The target is a Fur family transcriptional regulator from Eubacteriales.

Target sequence: MIYSKQRELILKAVLENRVHPTADAVFSFLKPDHPELSLATVYRNLNQLAKNGLLIKIPVPGGADHFDGTLEPHYHMICEKCGAMVDVPREYVPPFDHEFEEKTGCRISGHAILFYGTCKHCASSAKASS

Starting minibinder sequence: SVSRADLRELRNALRHFREVLLTAEENGATEDEREEMINLAADLDDMSESDPEFDAKVARFLELDRKYRNR

In silico complex, binder last:
């Protein structure tokens, strides 16, 4: 991968924010201090970083992709109230790939799981407002 | 060379690039086509209109945008 100052800046923004940002969120975060930065450049660098294994790209059906700097296998939940993306530890999901292969004779090359729910902030706010 | 109308169309598409990409995806653009659109847009945001590759990049970007905009 060709190194660039813009790519390093964008990677740092994802790693330091820990909120699984979209390209729009990274752009909005960086734009005040980097007015030369375009949204297309942010998209390009995020996609290149993900393609090269430095970030994980998290597709969201009907929404924008999110990006995660945590590379260890795990899952995510999207908050239906605020749109925040929350880490779900891998141990909360049983390792069903092997059982499926044994029962059916299929070979699984991977899987993806996206949970939908309410994050702790939104759940707390609803209780507080009642 | 690129017409003034093409330049206006380009500027509008770059200003609304998020919507351009979402529309392309919804209308069946491949991952390779979307990546190409991103790379072209990023180049076009940073390059001079006097760059020898400018006209070709505008033409290609608008071709992809038009292909998916009205599906």
């Amino acid at each position: 991968m060709i190194y660039s100052k813009q790519r390093e800046l964008i990677l740092k923004a994802v790693l330091e924010n820990r909120v699984h940002p979209t390209a729009d969120a990274v752009f909005s975060f960086l734009k005040p201090d980097h007015p030369e930065l375009s949204l297309a450049t942010v998209y390009r660098n995020l996609n290149q970083l993900a393609k090269n294994g430095l970030l994980i790209k998290i597709p969201v059906p009907g929404g924008a992709d999110h990006f995660d700097g945590t590379l260890e296998p795990h899952y995510h939940m999207i908050c239906e109230k605020c749109g925040a993306m929350v880490d779900v530890p891998r141990e909360y999901v049983p390792p069903f790939d092997h059982e499926f292969e044994e029962k059916t004779g299929c070979r699984i090359s991977g899987h993806a799981i996206l949970f939908y729910g309410t994050c702790k902030h939104c759940a707390s706010s609803a209780k507080a407002s009642s | 060379s690129v017409s003034r109308a093409d330049l206006r169309e380009l500027r509008n598409a770059l200003r609304h690039f998020r919507e351009v990409l979402l529309t392309a995806e919804e209308n069946g653009a491949t991952e390779d086509e979307r990546e190409e659109m991103i790379n072209l847009a990023a180049d076009l945001d940073d390059m001079s209109e006097s760059d020898p590759e400018f006209d070709a990049k505008v033409a290609r970007f608008l071709e992809l945008d038009r292909k998916y905009r009205n599906r």

All structures and outcomes described here are computed predictions, and none has been measured in an experiment.

What happens with Asn39→Tyr, on the binder's third helix, where the asparagine only grazes the target's Arg44?

Prediction: The swap is strongly deleterious, and no reliable bound arrangement emerges. An aromatic ring may be too bulky here. The starting design remains the parent sequence, on which each step builds until a better variant replaces it.

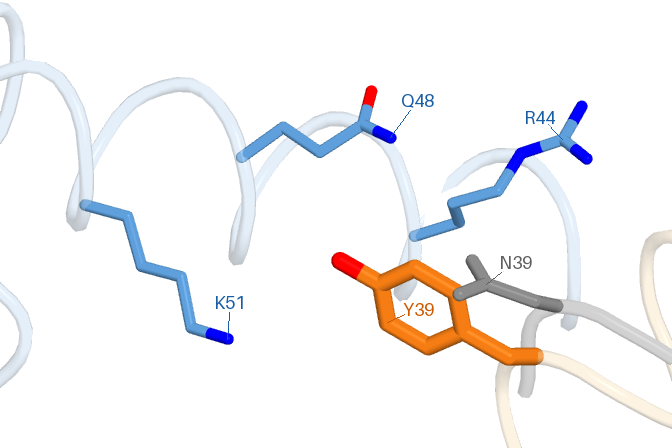
Asn39→Tyr near Arg44, Gln48 and Lys51, with the old side chain gray, the new one orange and the target's residues blue. Only one of the repeated predictions is pictured each time, with dashes for its possible hydrogen bonds; only those that persist from model to model count as bonds in the text.

Ile38, on the same binder helix, rests against the target's Tyr43 and Arg44. How does Ile38→Asn fare?

Prediction: Computed affinity is far lower, and the binder cannot be placed with confidence. A polar amide is probably a poor substitute for hydrocarbon against a tyrosine ring and an arginine's stalk.

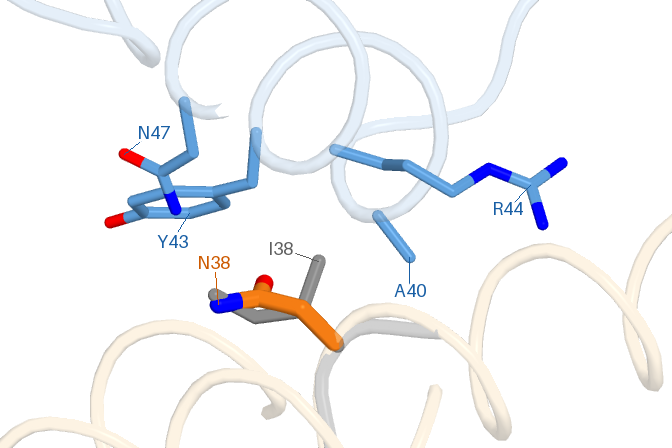
Ile38→Asn overlaid on the parent's pose, with target Ala40, Tyr43, Arg44 and Asn47.

What about Asn39→Thr, which puts a small polar group where the binder's asparagine brushes target Arg44?

Prediction: This step is expected to weaken binding. The pose is uncertain, but threonine's branched side chain tends to suit helices poorly, which may contribute.

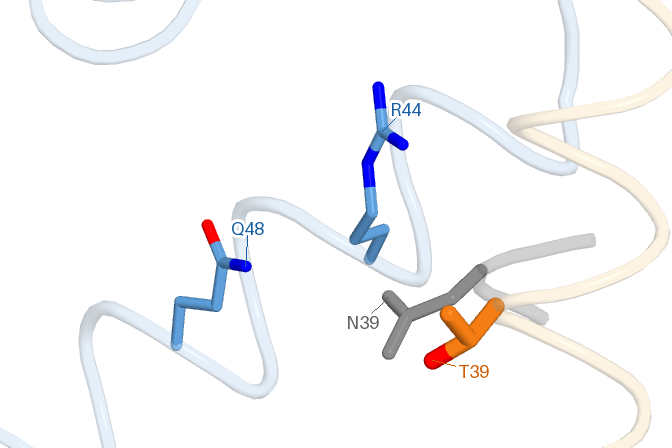
Asn39→Thr beside target Arg44 and Gln48.

Ala42, also in the binder's third helix, nestles against target Ala40 and Arg44. What does Ala42→Tyr do?

Prediction: Modelled affinity falls sharply, with no dependable pose. A space that fits a methyl group likely has no room for a ring.

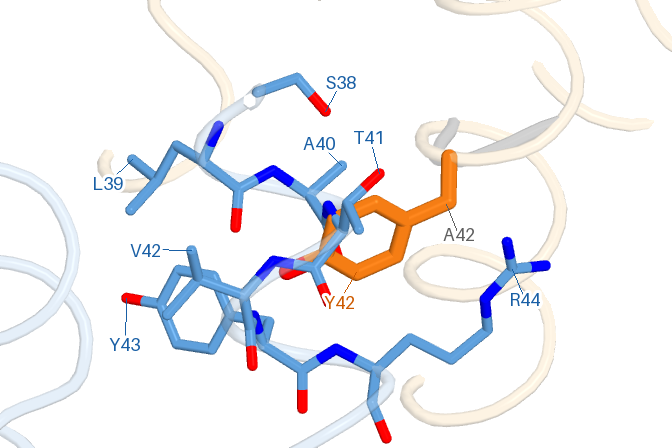
Ala42→Tyr superimposed on the parent's pose, with target residues Ser38 through Arg44.

And Ala42→Glu, which brings a negative charge to the binder's contact with target Ala40 and Arg44?

Prediction: The effect is severely deleterious, and the complex is poorly defined. Glutamate could in principle pair with arginine, but the cost of fitting and burying it probably outweighs any attraction.

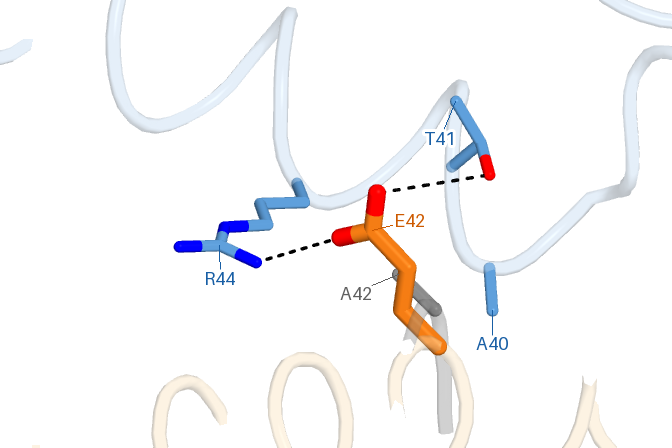
Ala42→Glu with target Ala40, Thr41 and Arg44.

Binder Ala42 touches target Ala40 and Arg44, while its neighbour Asp43 forms a salt bridge with that arginine. What follows from Ala42→Gln/Asp43→Glu?

Prediction: Together the swaps are expected to weaken binding greatly, and no convincing placement is found. Both lengthen a side chain near Arg44, so crowding is plausible, though this step cannot separate their effects.

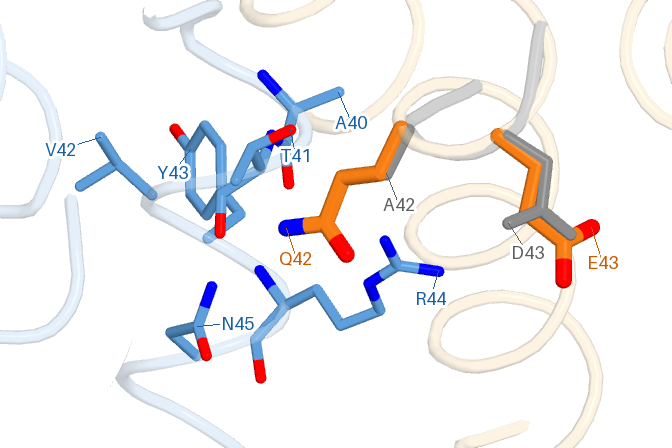
Ala42→Gln/Asp43→Glu laid over the parent's pose, with target residues Ala40 through Asn45.

On the binder's second helix, Arg18 lies against target Asp24 and makes a salt bridge with it. What comes of reversing the charge with Arg18→Glu?

Prediction: The swap is beneficial and enters the parent sequence. Glu18 still touches Asp24 and hydrogen-bonds to target Tyr43, while binder Leu22 gains contact with target Gly63 and Ala64. These additions may outweigh the two negative charges now sitting close together.

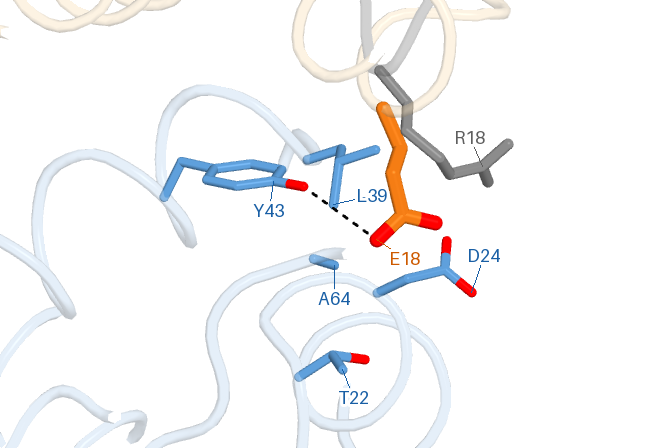
Arg18→Glu among target Thr22, Asp24, Leu39, Tyr43 and Ala64.

Binder Glu26, in the second helix, skims target Gly62, and binder Glu35, in the third, pairs with target Lys51. How does Glu26→Arg/Glu35→Asp compare?

Prediction: Computed affinity is higher, and both swaps are carried forward. Arg26 has no persistent target contact at this stage, and Asp35 gives up the salt bridge for a light touch on target Asn47. The contacts do not explain the gain, and neither swap can be credited alone.

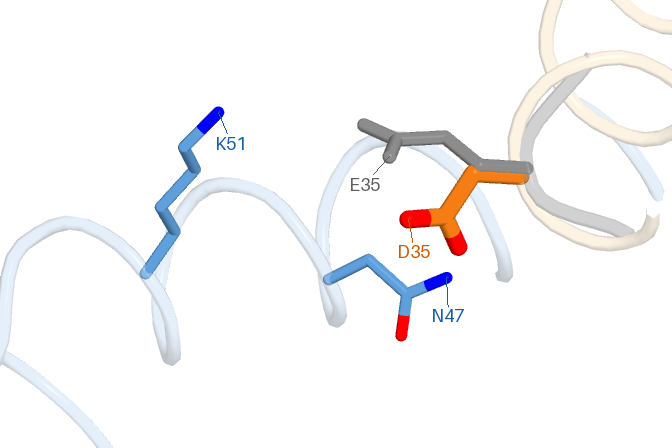
The Glu35→Asp swap with target Asn47 and Lys51.

In the binder's second helix, Phe17 sits against target Leu39, Ala40 and Tyr43, and Leu22 against target Gly63 and Ala64. What is the effect of Phe17→Asn/Leu22→Tyr?

Prediction: This pair is highly deleterious and leaves the binding mode unresolved. Losing the phenyl ring may strip away hydrophobic packing, and tyrosine may crowd the target's loop. Either or both could be responsible.

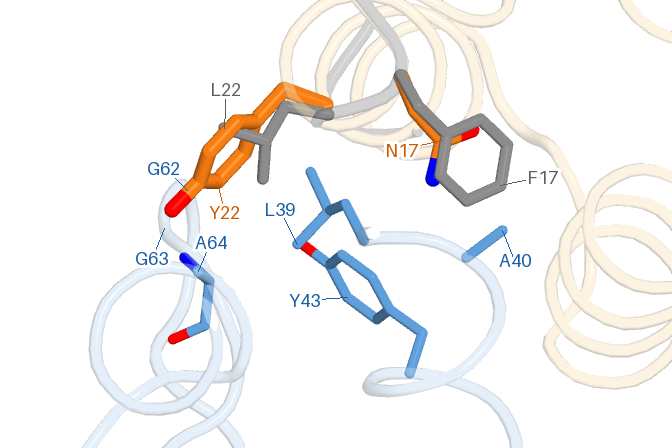
Phe17→Asn/Leu22→Tyr placed on the parent's pose, with target Leu39, Ala40, Tyr43, Gly62, Gly63 and Ala64.

Binder Asp43 holds a salt bridge to target Arg44. What does Asp43→Glu do on its own?

Prediction: Binding is modelled as much weaker. Glu43 keeps the charge but makes only glancing contact with Arg44, suggesting that the bridge depends on aspartate's shorter reach.

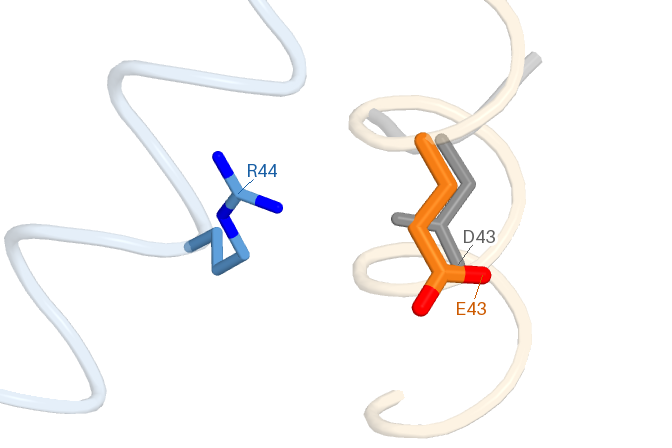
Asp43→Glu next to target Arg44.

How does the binder respond to Ile38→Leu, an exchange of isomers at its contact with target Tyr43 and Arg44?

Prediction: Expected affinity drops steeply. Leu38 keeps both partners and adds target Ala40, but binder Phe17 loses its contact with Tyr43. The different branching probably disturbs how the two binder helices share this surface.

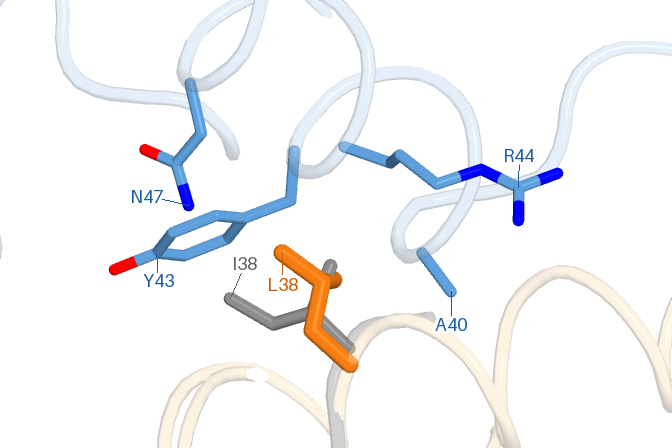
Ile38→Leu with target Ala40, Tyr43, Arg44 and Asn47.

Farther along the binder's third helix, Asp46 just reaches target Thr41. What does Asp46→Thr bring?

Prediction: The swap is essentially neutral, and the parent sequence keeps aspartate. Thr46 makes no lasting contact with the target, consistent with a position at the rim of the interface.

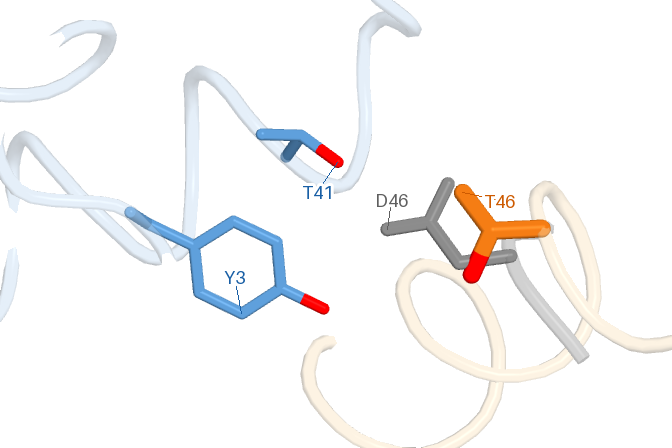
Asp46→Thr with target Tyr3 and Thr41.

In the current parent sequence, binder Asn39 hydrogen-bonds with target Arg44, partly through the backbone. Where does Asn39→Ser lead?

Prediction: It is expected to weaken binding considerably. Ser39 loses the hydrogen bonds and scarcely meets Arg44. Since tyrosine and threonine also do worse, asparagine's particular length and amide group seem to matter.

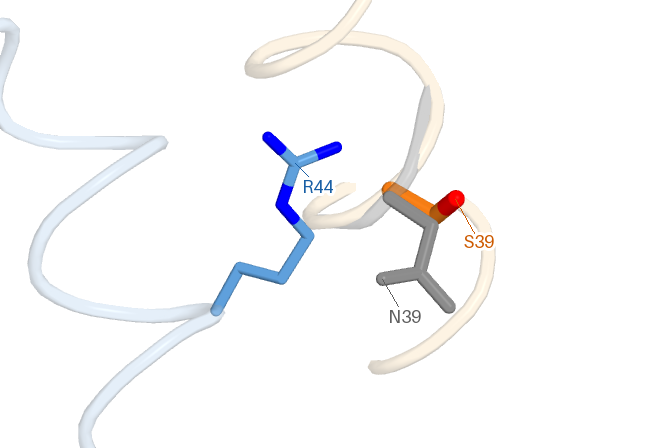
Asn39→Ser alongside target Arg44.

What of Asp46→Leu, which sets a hydrophobic side chain at the binder's faint contact with target Thr41?

Prediction: Modelled affinity is lower. Leu46 only brushes target Arg44, so it may leave greasy surface exposed, a cost that the smaller, polar threonine would largely avoid.

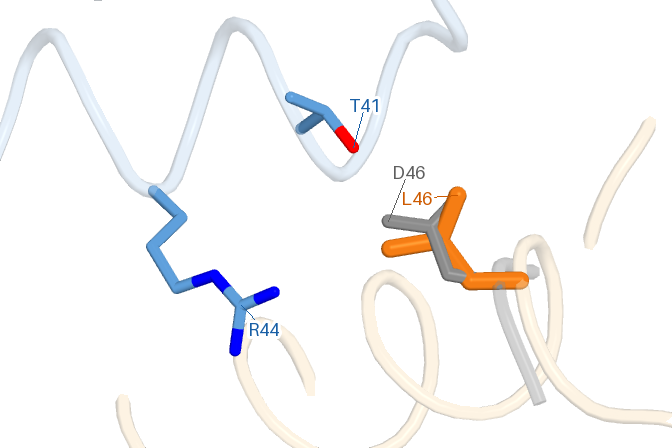
Asp46→Leu near target Thr41 and Arg44.

How does Ala42→Asn turn out, with a compact amide replacing the binder's methyl group against target Ala40 and Arg44?

Prediction: The step is strongly deleterious and yields no trustworthy pose. Every replacement tried here is larger than alanine, which points to a tight limit on space.

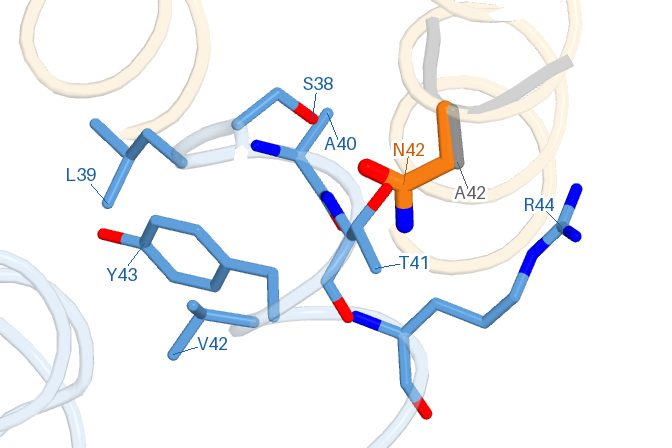
Ala42→Asn mapped onto the parent's pose, with target residues Ser38 through Arg44.

Glu25, on the binder's second helix, lightly touches Gly63 in a target loop. What results from Glu25→Lys?

Prediction: The swap is expected to strengthen binding, and it joins the parent sequence. Lys25 forms a salt bridge with target Asp65 and hydrogen-bonds to the backbone of target Val60 and Gly63. Binder Arg26 also gains a hydrogen bond to the backbone of target Gly62. A loop offering carbonyl oxygens and an acidic side chain likely suits a positive donor better than a glutamate.

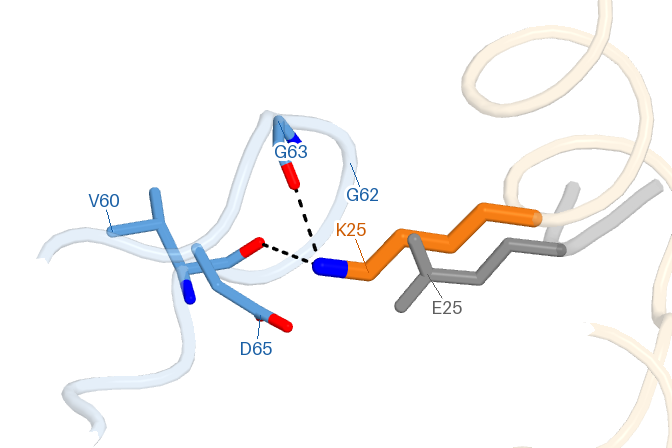
Glu25→Lys with target Val60, Gly62, Gly63 and Asp65.

The best design overall carries Arg18→Glu/Glu25→Lys/Glu26→Arg/Glu35→Asp. Its predicted affinity is far higher than that of the starting design, and its interface is modelled with confidence.

Final sequence: SVSRADLRELRNALRHFEEVLLTAKRNGATEDERDEMINLAADLDDMSESDPEFDAKVARFLELDRKYRNR

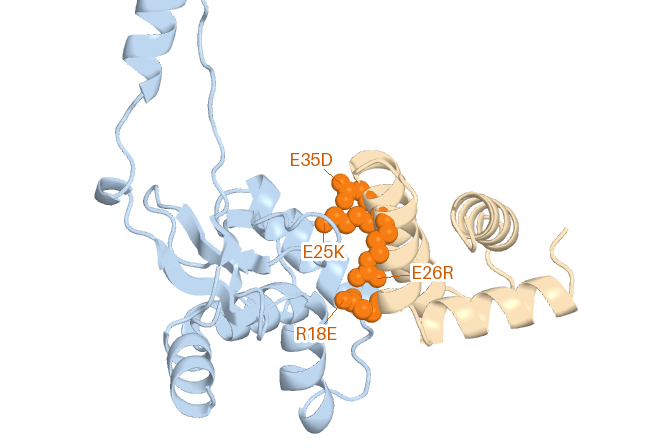
The whole final complex, with the target pale blue, the binder pale orange and the side chains that differ from the start as orange spheres.

What, then, does this target want from a binder? The predictions favor a closely fitted hydrophobic centre, with binder Phe17, Leu21, Ile38 and Ala42 covering the target helix that bears Leu39, Ala40, Tyr43 and Arg44. Position 38 does best with isoleucine's shape, and position 42 with the small alanine. Beside them, binder Asn39 and Asp43 are the preferred neighbours for target Arg44.

At the target loop from Val60 to Asp65, the predictions favor leucine packing from binder position 22 and a positive side chain at 25, with Arg26 adding a hydrogen bond. Glutamate is preferred to arginine at binder position 18, despite the nearby target Asp24, although its hydrogen bond to Tyr43 is absent from the final model. Around the edge, binder Glu31 pairs with target Lys57, binder Asp35 now engages target Asn47 and Lys51, and binder Asp45 hydrogen-bonds to target Ser38, though no step tests these individually.

The predictions argue against enlarging binder position 42, making 38 polar, replacing Phe17 and Leu22 together with asparagine and tyrosine, or putting leucine at 46. They also caution against seemingly conservative swaps at 38, 39 and 43, where side-chain length and branching appear to matter as much as chemical class.